Editing a minibinder against tubulin-specific chaperone A

The target, tubulin-specific chaperone A from Bacillariophyta (diatoms), had this sequence: MPRQATKADPQKQLMIKVKACQRLIKEAAYYEKETKENEERLQKMKDEQKDPYDIKKFEEVLGESQMMIPESIGRRDKALDDLRDFVSVLEKDEAENNDLMTCEWMVEAKKLAPSEKKTADEGEDVAITAVDGLAEGEAF

The starting design was a 66-residue minibinder: SSSAIRKILKALLEIAYEIDGDEDDIEVLRWFDELDEEDFDEYFIEFVLRVIRRKIRIREIEKRSQ

Here is the predicted structure of the unmutated complex.
Amino acid sequence: MPRQATKADPQKQLMIKVKACQRLIKEAAYYEKETKENEERLQKMKDEQKDPYDIKKFEEVLGESQMMIPESIGRRDKALDDLRDFVSVLEKDEAENNDLMTCEWMVEAKKLAPSEKKTADEGEDVAITAVDGLAEGEAF
Amino acid sequence: SSSAIRKILKALLEIAYEIDGDEDDIEVLRWFDELDEEDFDEYFIEFVLRVIRRKIRIREIEKRSQ
């Protein structure tokens, strides 16, 4: 955006959220790839019967990589949820945000965080909520 | 400054790539070039530092194992 009229500019906010998602997706994928590659390196060290001390040290390095996977996925998913929620807010006020609905950042946002699963409402709307007594159903 | 930190981190990544030719380093360097200053935050700095640290540790282990 060559110009920012206000801090609450919806197009700028959308751009920032999309960029954050793109980065966090790449970073989470990097940790997963790094861990997989290092698992292969570790197995090769074991197959070649390298010094047990070196194998142990490499296992420590691998363990640190493994710890980063759930954290990076969590940050990624939180950013995607935030983006999806923001898009949902913009869609509720479509008349005022009409031009925004076709901008490049909205197109990318819908690719990254689609509001799919809207057909999943069937599971909720089924007779499960009938008179069956929800208290024991969910606690169950 | 954050500009100086960015230049230093990029130079370290370039050196790491020149040493071992790891394709993952090229990918991280591309991300580095794509970031605006506003996107260069503490989380990305930590990510890059972790990449560099791991390559050093792996190289030390592999060099000893020769």

The site lay on the target's helices. Aromatic Tyr30 and Tyr31 sat among charged residues such as Lys26, Glu27, Lys33, Glu34 and Glu37, with Lys19 and Arg23 to one side and Phe58, Val61 and Asp54 to the other. The binder met this surface with its second and third helices and the loop between them. All structures and outcomes here came from a prediction model, and none was measured in the laboratory. Each step edited the best design so far, called the template, and was compared with it.

The first step changed binder aspartate 24 to glutamate, and predicted binding stayed about level. The longer acid still lay against target Tyr30 and formed a salt bridge with Lys33, but it also remained near the negative Glu37. The starting design stayed the template.

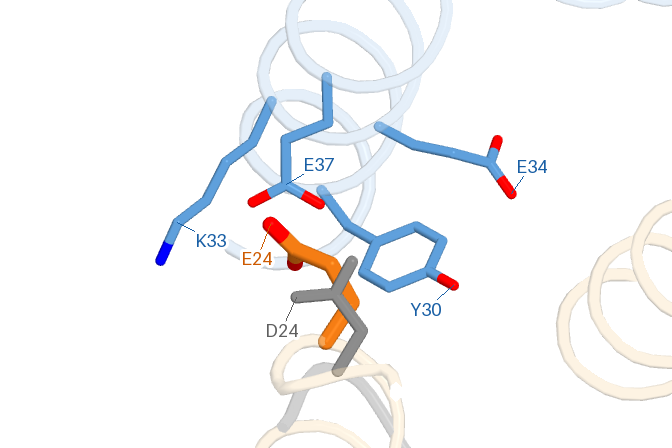
Aspartate 24 to glutamate beside target Tyr30, Lys33 and Glu37, with the old side chain gray, the new one orange and target residues blue. Throughout, dashed lines are the polar contacts of just the one model drawn; the discussion ignores those that don't recur across predictions.

Changing tyrosine 43 to phenylalanine, in the third helix, made little difference to the modelled interaction. Tyrosine had touched target Leu24, Glu27 and Arg75; without its hydroxyl, the ring kept only Arg75. The edit was set aside.

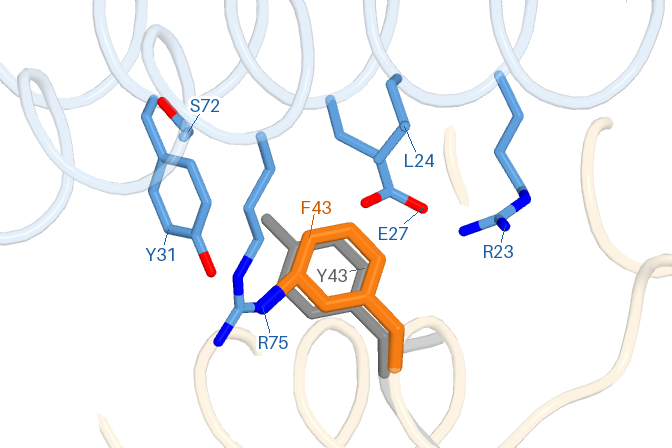
Tyrosine 43 to phenylalanine near target Leu24, Glu27 and Arg75.

The next step took tyrosine 43 to alanine, which was expected neither to help nor to hurt. Alanine made no lasting contact with the target, suggesting that the ring had contributed little. Tyrosine stayed in the template.

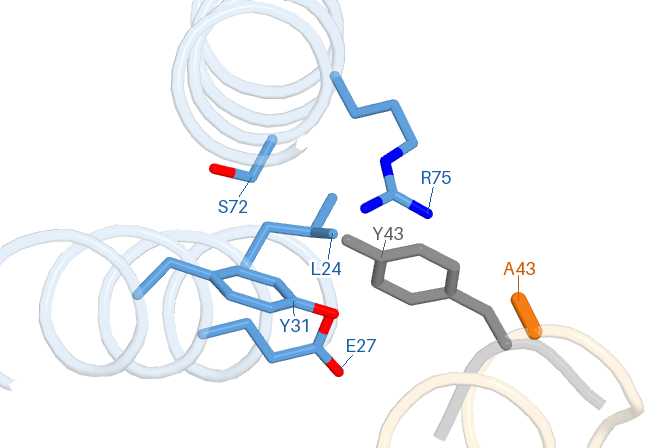
Tyrosine 43 to alanine near target Leu24, Glu27 and Arg75.

Serine 65 to alanine, near the binder's C-terminus, gave an equally good predicted binder and was not retained. The hydrogen bond to target Asp54 disappeared, and alanine only grazed Met45, Lys50 and Asp54. That peripheral bond appeared dispensable.

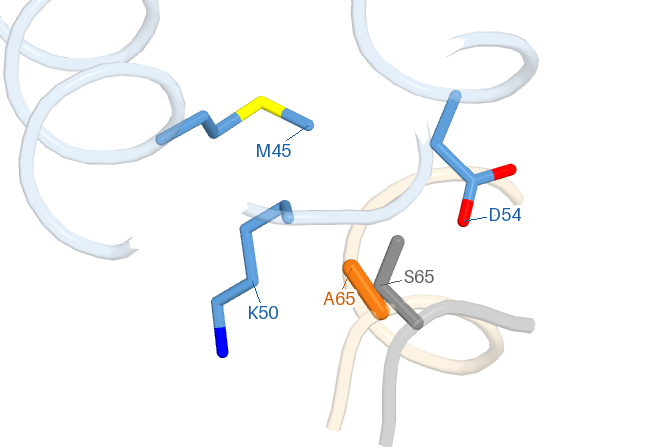
Serine 65 to alanine beside target Met45, Lys50 and Asp54.

With phenylalanine 47 changed to glutamine, the design was about as likely to bind, by the model. The ring, in the third helix, had rested against target Glu27, Tyr30 and Tyr31. Glutamine met Met68 instead, and the binder settled into a different position, where new contacts may have offset the loss. The template was unchanged.

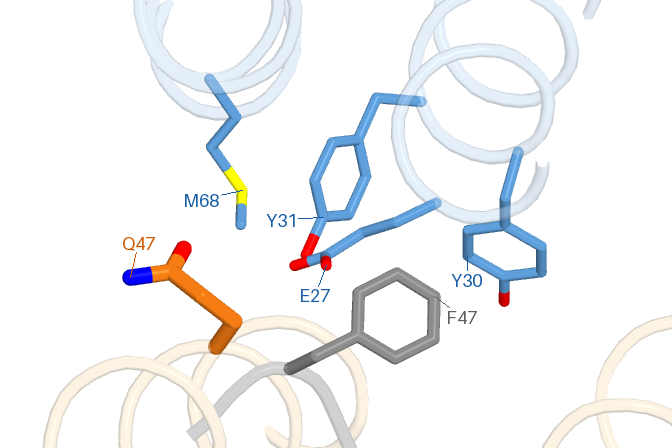
Phenylalanine 47 to glutamine among target Glu27, Tyr30, Tyr31 and Met68.

Aspartate 24 to glutamine left the predicted stability of the complex much the same. The neutral amide gave up the salt bridge to target Lys33, lay against Tyr30 and Glu34, and hydrogen-bonded to Glu37. Removing the charge was evidently not enough for a gain, and the edit was dropped.

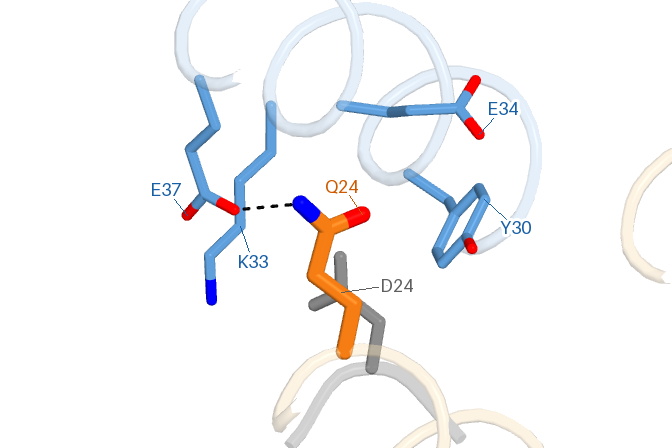
Aspartate 24 to glutamine beside target Tyr30, Lys33, Glu34 and Glu37.

The next step combined aspartate 24 to leucine with tryptophan 31 to methionine, both in the second helix, and the modelled interaction got stronger. Leucine lost the salt bridge and the repulsion alike, nestling against target Tyr30, Lys33, Glu34 and Glu37. Charged side chains have hydrocarbon stems, which can make a good bed for a nonpolar residue. Methionine kept tryptophan's contact with target Lys26 but lost Glu27 and Tyr30. Neither edit could be credited alone, and both entered the template.

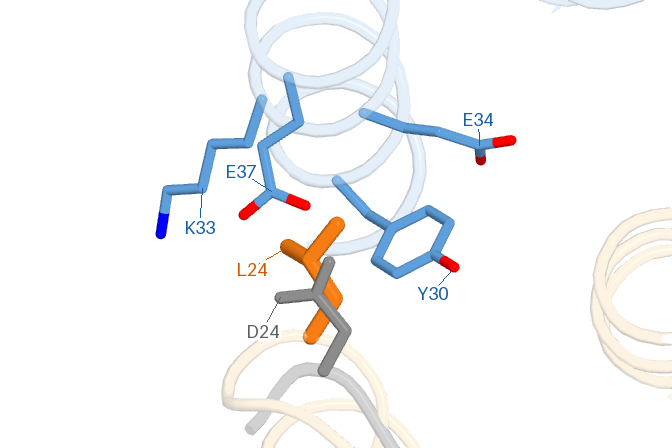
Aspartate 24 to leucine among target Tyr30, Lys33, Glu34 and Glu37.

Valine 28 to isoleucine, also in the second helix, was predicted to destabilize the complex. Valine had sat against target Tyr30, whereas the larger isoleucine only brushed it, perhaps because the extra carbon fitted poorly. Valine was kept.

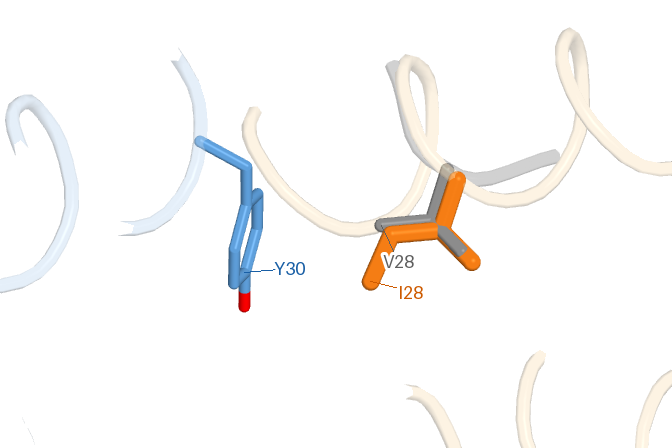
Valine 28 to isoleucine beside target Tyr30.

Glutamate 34 to aspartate, together with arginine 57 to tyrosine, had little effect on predicted binding. The shorter acid still paired with target Lys26. In the third helix, tyrosine gave up arginine's salt bridges to target Glu60 and Glu64, kept Val61 and added contact with Lys57, possibly an even trade. Neither edit was carried forward.

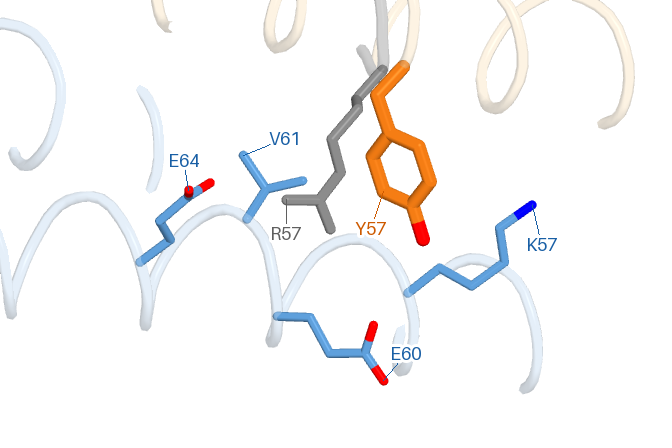
Arginine 57 to tyrosine near target Lys57, Glu60, Val61 and Glu64.

Pairing tyrosine 43 to serine with serine 65 to asparagine produced a comparable predicted binder, so the template stood. Serine lost touch with target Arg75, while asparagine preserved the hydrogen bond to Asp54 and reached Lys50. Both positions again seemed tolerant.

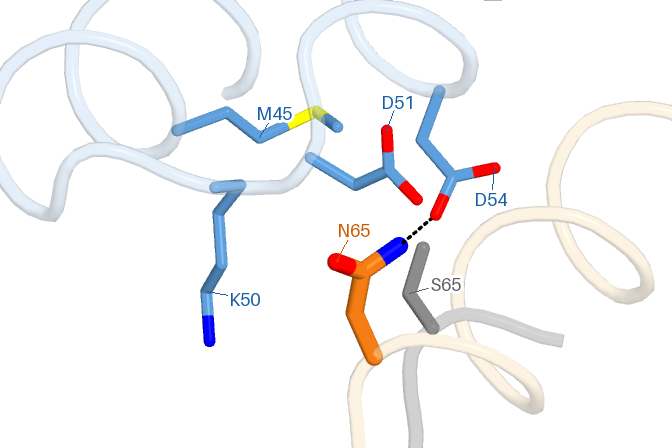
Serine 65 to asparagine beside target Lys50 and Asp54.

Arginine 54 to asparagine, in the third helix, was expected to help and joined the template. Arginine had stretched across target Glu34, Val61 and Ser65, forming a salt bridge with Glu34; asparagine simply hydrogen-bonded to Glu34. A compact side chain may have been easier to accommodate, but the contacts alone did not explain the gain.

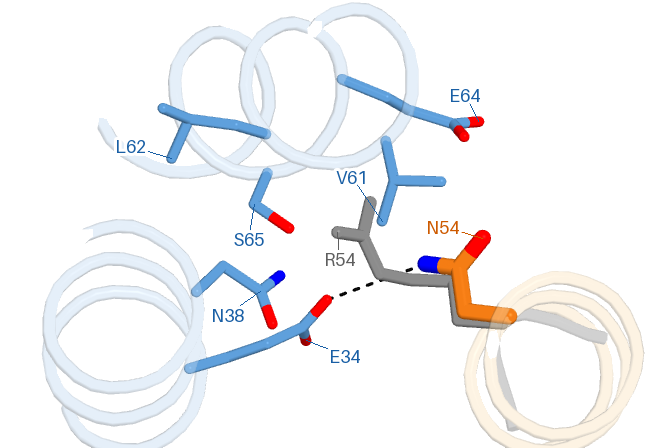
Arginine 54 to asparagine near target Glu34, Val61 and Ser65.

The model was indifferent to changing glutamate 23 to aspartate in the second helix. Neither acid had any persistent contact with the target, and glutamate stayed.

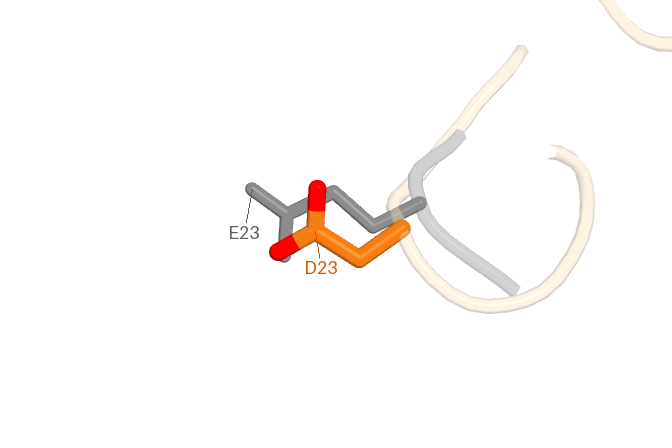
Glutamate 23 to aspartate, with no target residue close enough to be drawn.

Leucine 24 to alanine gave a poorer predicted binder and was discarded. Alanine still touched target Tyr30 and Glu34 but could not reach Lys33 or Glu37. The binder's Asp22 and Asp25 also came near the negative target Glu34, and its Asn54 lost the hydrogen bond there. This single edit suggested that leucine's bulk mattered, although it did not settle methionine's share in the earlier gain.

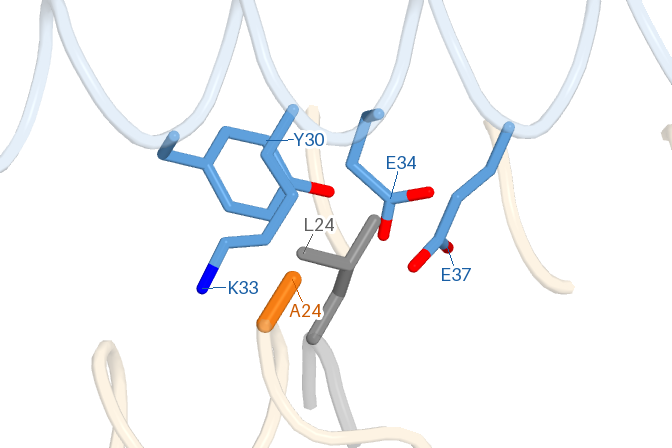
Leucine 24 to alanine among target Tyr30, Lys33, Glu34 and Glu37.

Aspartate 39 to valine, in the connecting loop, was predicted to stabilize the complex. Aspartate had formed a salt bridge with target Lys19. Valine lay against both Lys19 and Ala20, and its backbone hydrogen-bonded to Arg23. The binder's Asp36 also drew against Lys19, so a nonpolar residue may have seated the loop more snugly. Valine became part of the template.

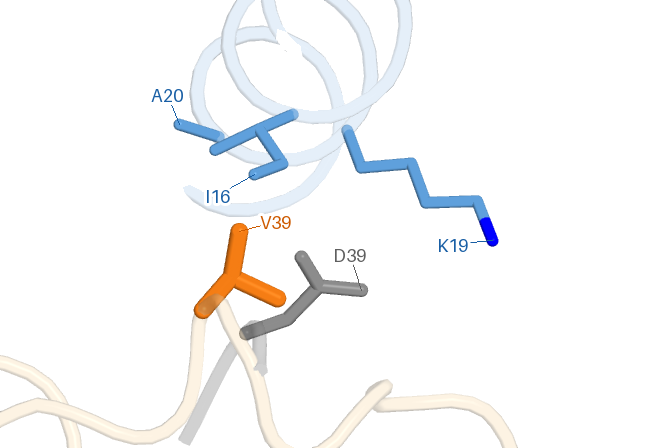
Aspartate 39 to valine near target Ile16, Lys19 and Ala20.

When phenylalanine 47 was changed to isoleucine, the modelled interaction got much weaker, and the edit was rejected. Isoleucine kept target Glu27 and Tyr31 but lost Tyr30, and salt bridges from binder Glu46 to target Arg75 and from binder Arg50 to target Glu64 disappeared. The flat ring probably suited this arrangement better than a branched chain. Glutamine had been tolerated, but on an earlier template and with the binder repositioned.

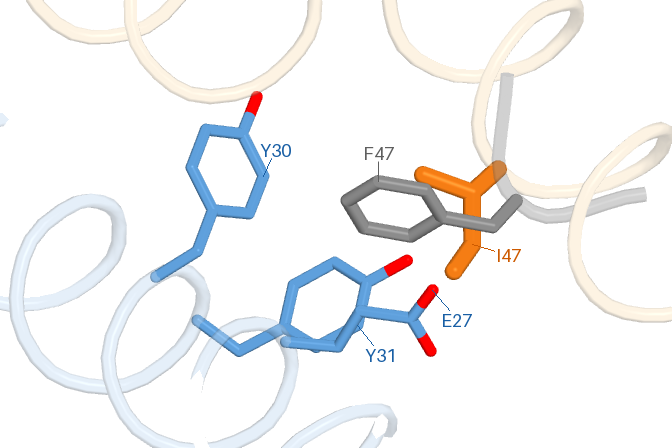
Phenylalanine 47 to isoleucine beside target Glu27, Tyr30 and Tyr31.

Glutamate 27 to isoleucine, combined with asparagine 54 to arginine, left the design about as likely to bind, by the model. Isoleucine replaced a salt bridge to target Lys33 with nonpolar contact. Asparagine by now only skimmed the target, whereas arginine paired with Glu34 and hydrogen-bonded to Ser65; meanwhile, binder Arg50 and Arg53 lost their bridges to target Glu64. The edits may have offset each other, or asparagine's advantage may have depended on its surroundings. Neither was kept.

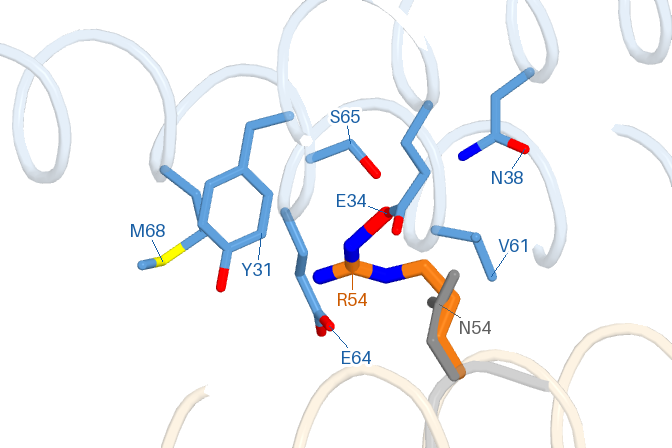
Asparagine 54 to arginine near target Glu34, Glu64 and Ser65.

Glutamate 34 to aspartate, this time alone, hardly altered predicted binding and was not adopted. The shorter acid lost the salt bridge and only just reached target Lys26, implying that this pairing was worth little.

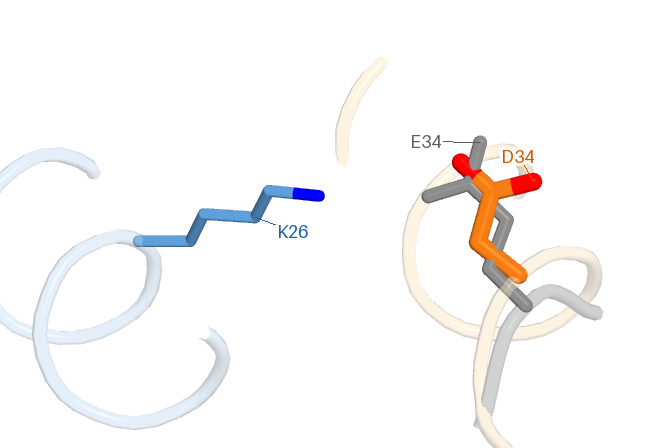
Glutamate 34 to aspartate beside target Lys26.

The best design carried aspartate 24 to leucine, tryptophan 31 to methionine, aspartate 39 to valine and arginine 54 to asparagine. It was a far better predicted binder than the start, with a confidently modelled interface. Its sequence was: SSSAIRKILKALLEIAYEIDGDELDIEVLRMFDELDEEVFDEYFIEFVLRVIRNKIRIREIEKRSQ

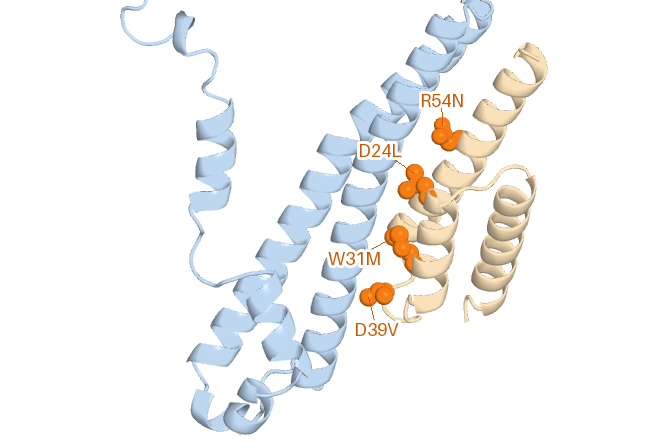
The final complex, with the target pale blue, the binder pale orange and side chains that differ from the start as orange spheres.

The predictions favored well-fitted nonpolar side chains on this highly charged target. Around target Tyr30, the binder did best with leucine at 24 (introduced with methionine at 31), valine at 28 and phenylalanine at 47. Valine at 39 suited target Lys19 and Ala20, and asparagine at 54 was preferred to arginine when tested alone. Binder Ile58 and Ile61 covered the patch around target Phe58, though they were never varied. Binder positions 23, 34, 43, 57 and 65 tolerated the replacements tried, and individual salt bridges often proved expendable. The model disfavored shrinking position 24 to alanine, enlarging position 28 to isoleucine and, above all, replacing the ring at 47 with isoleucine.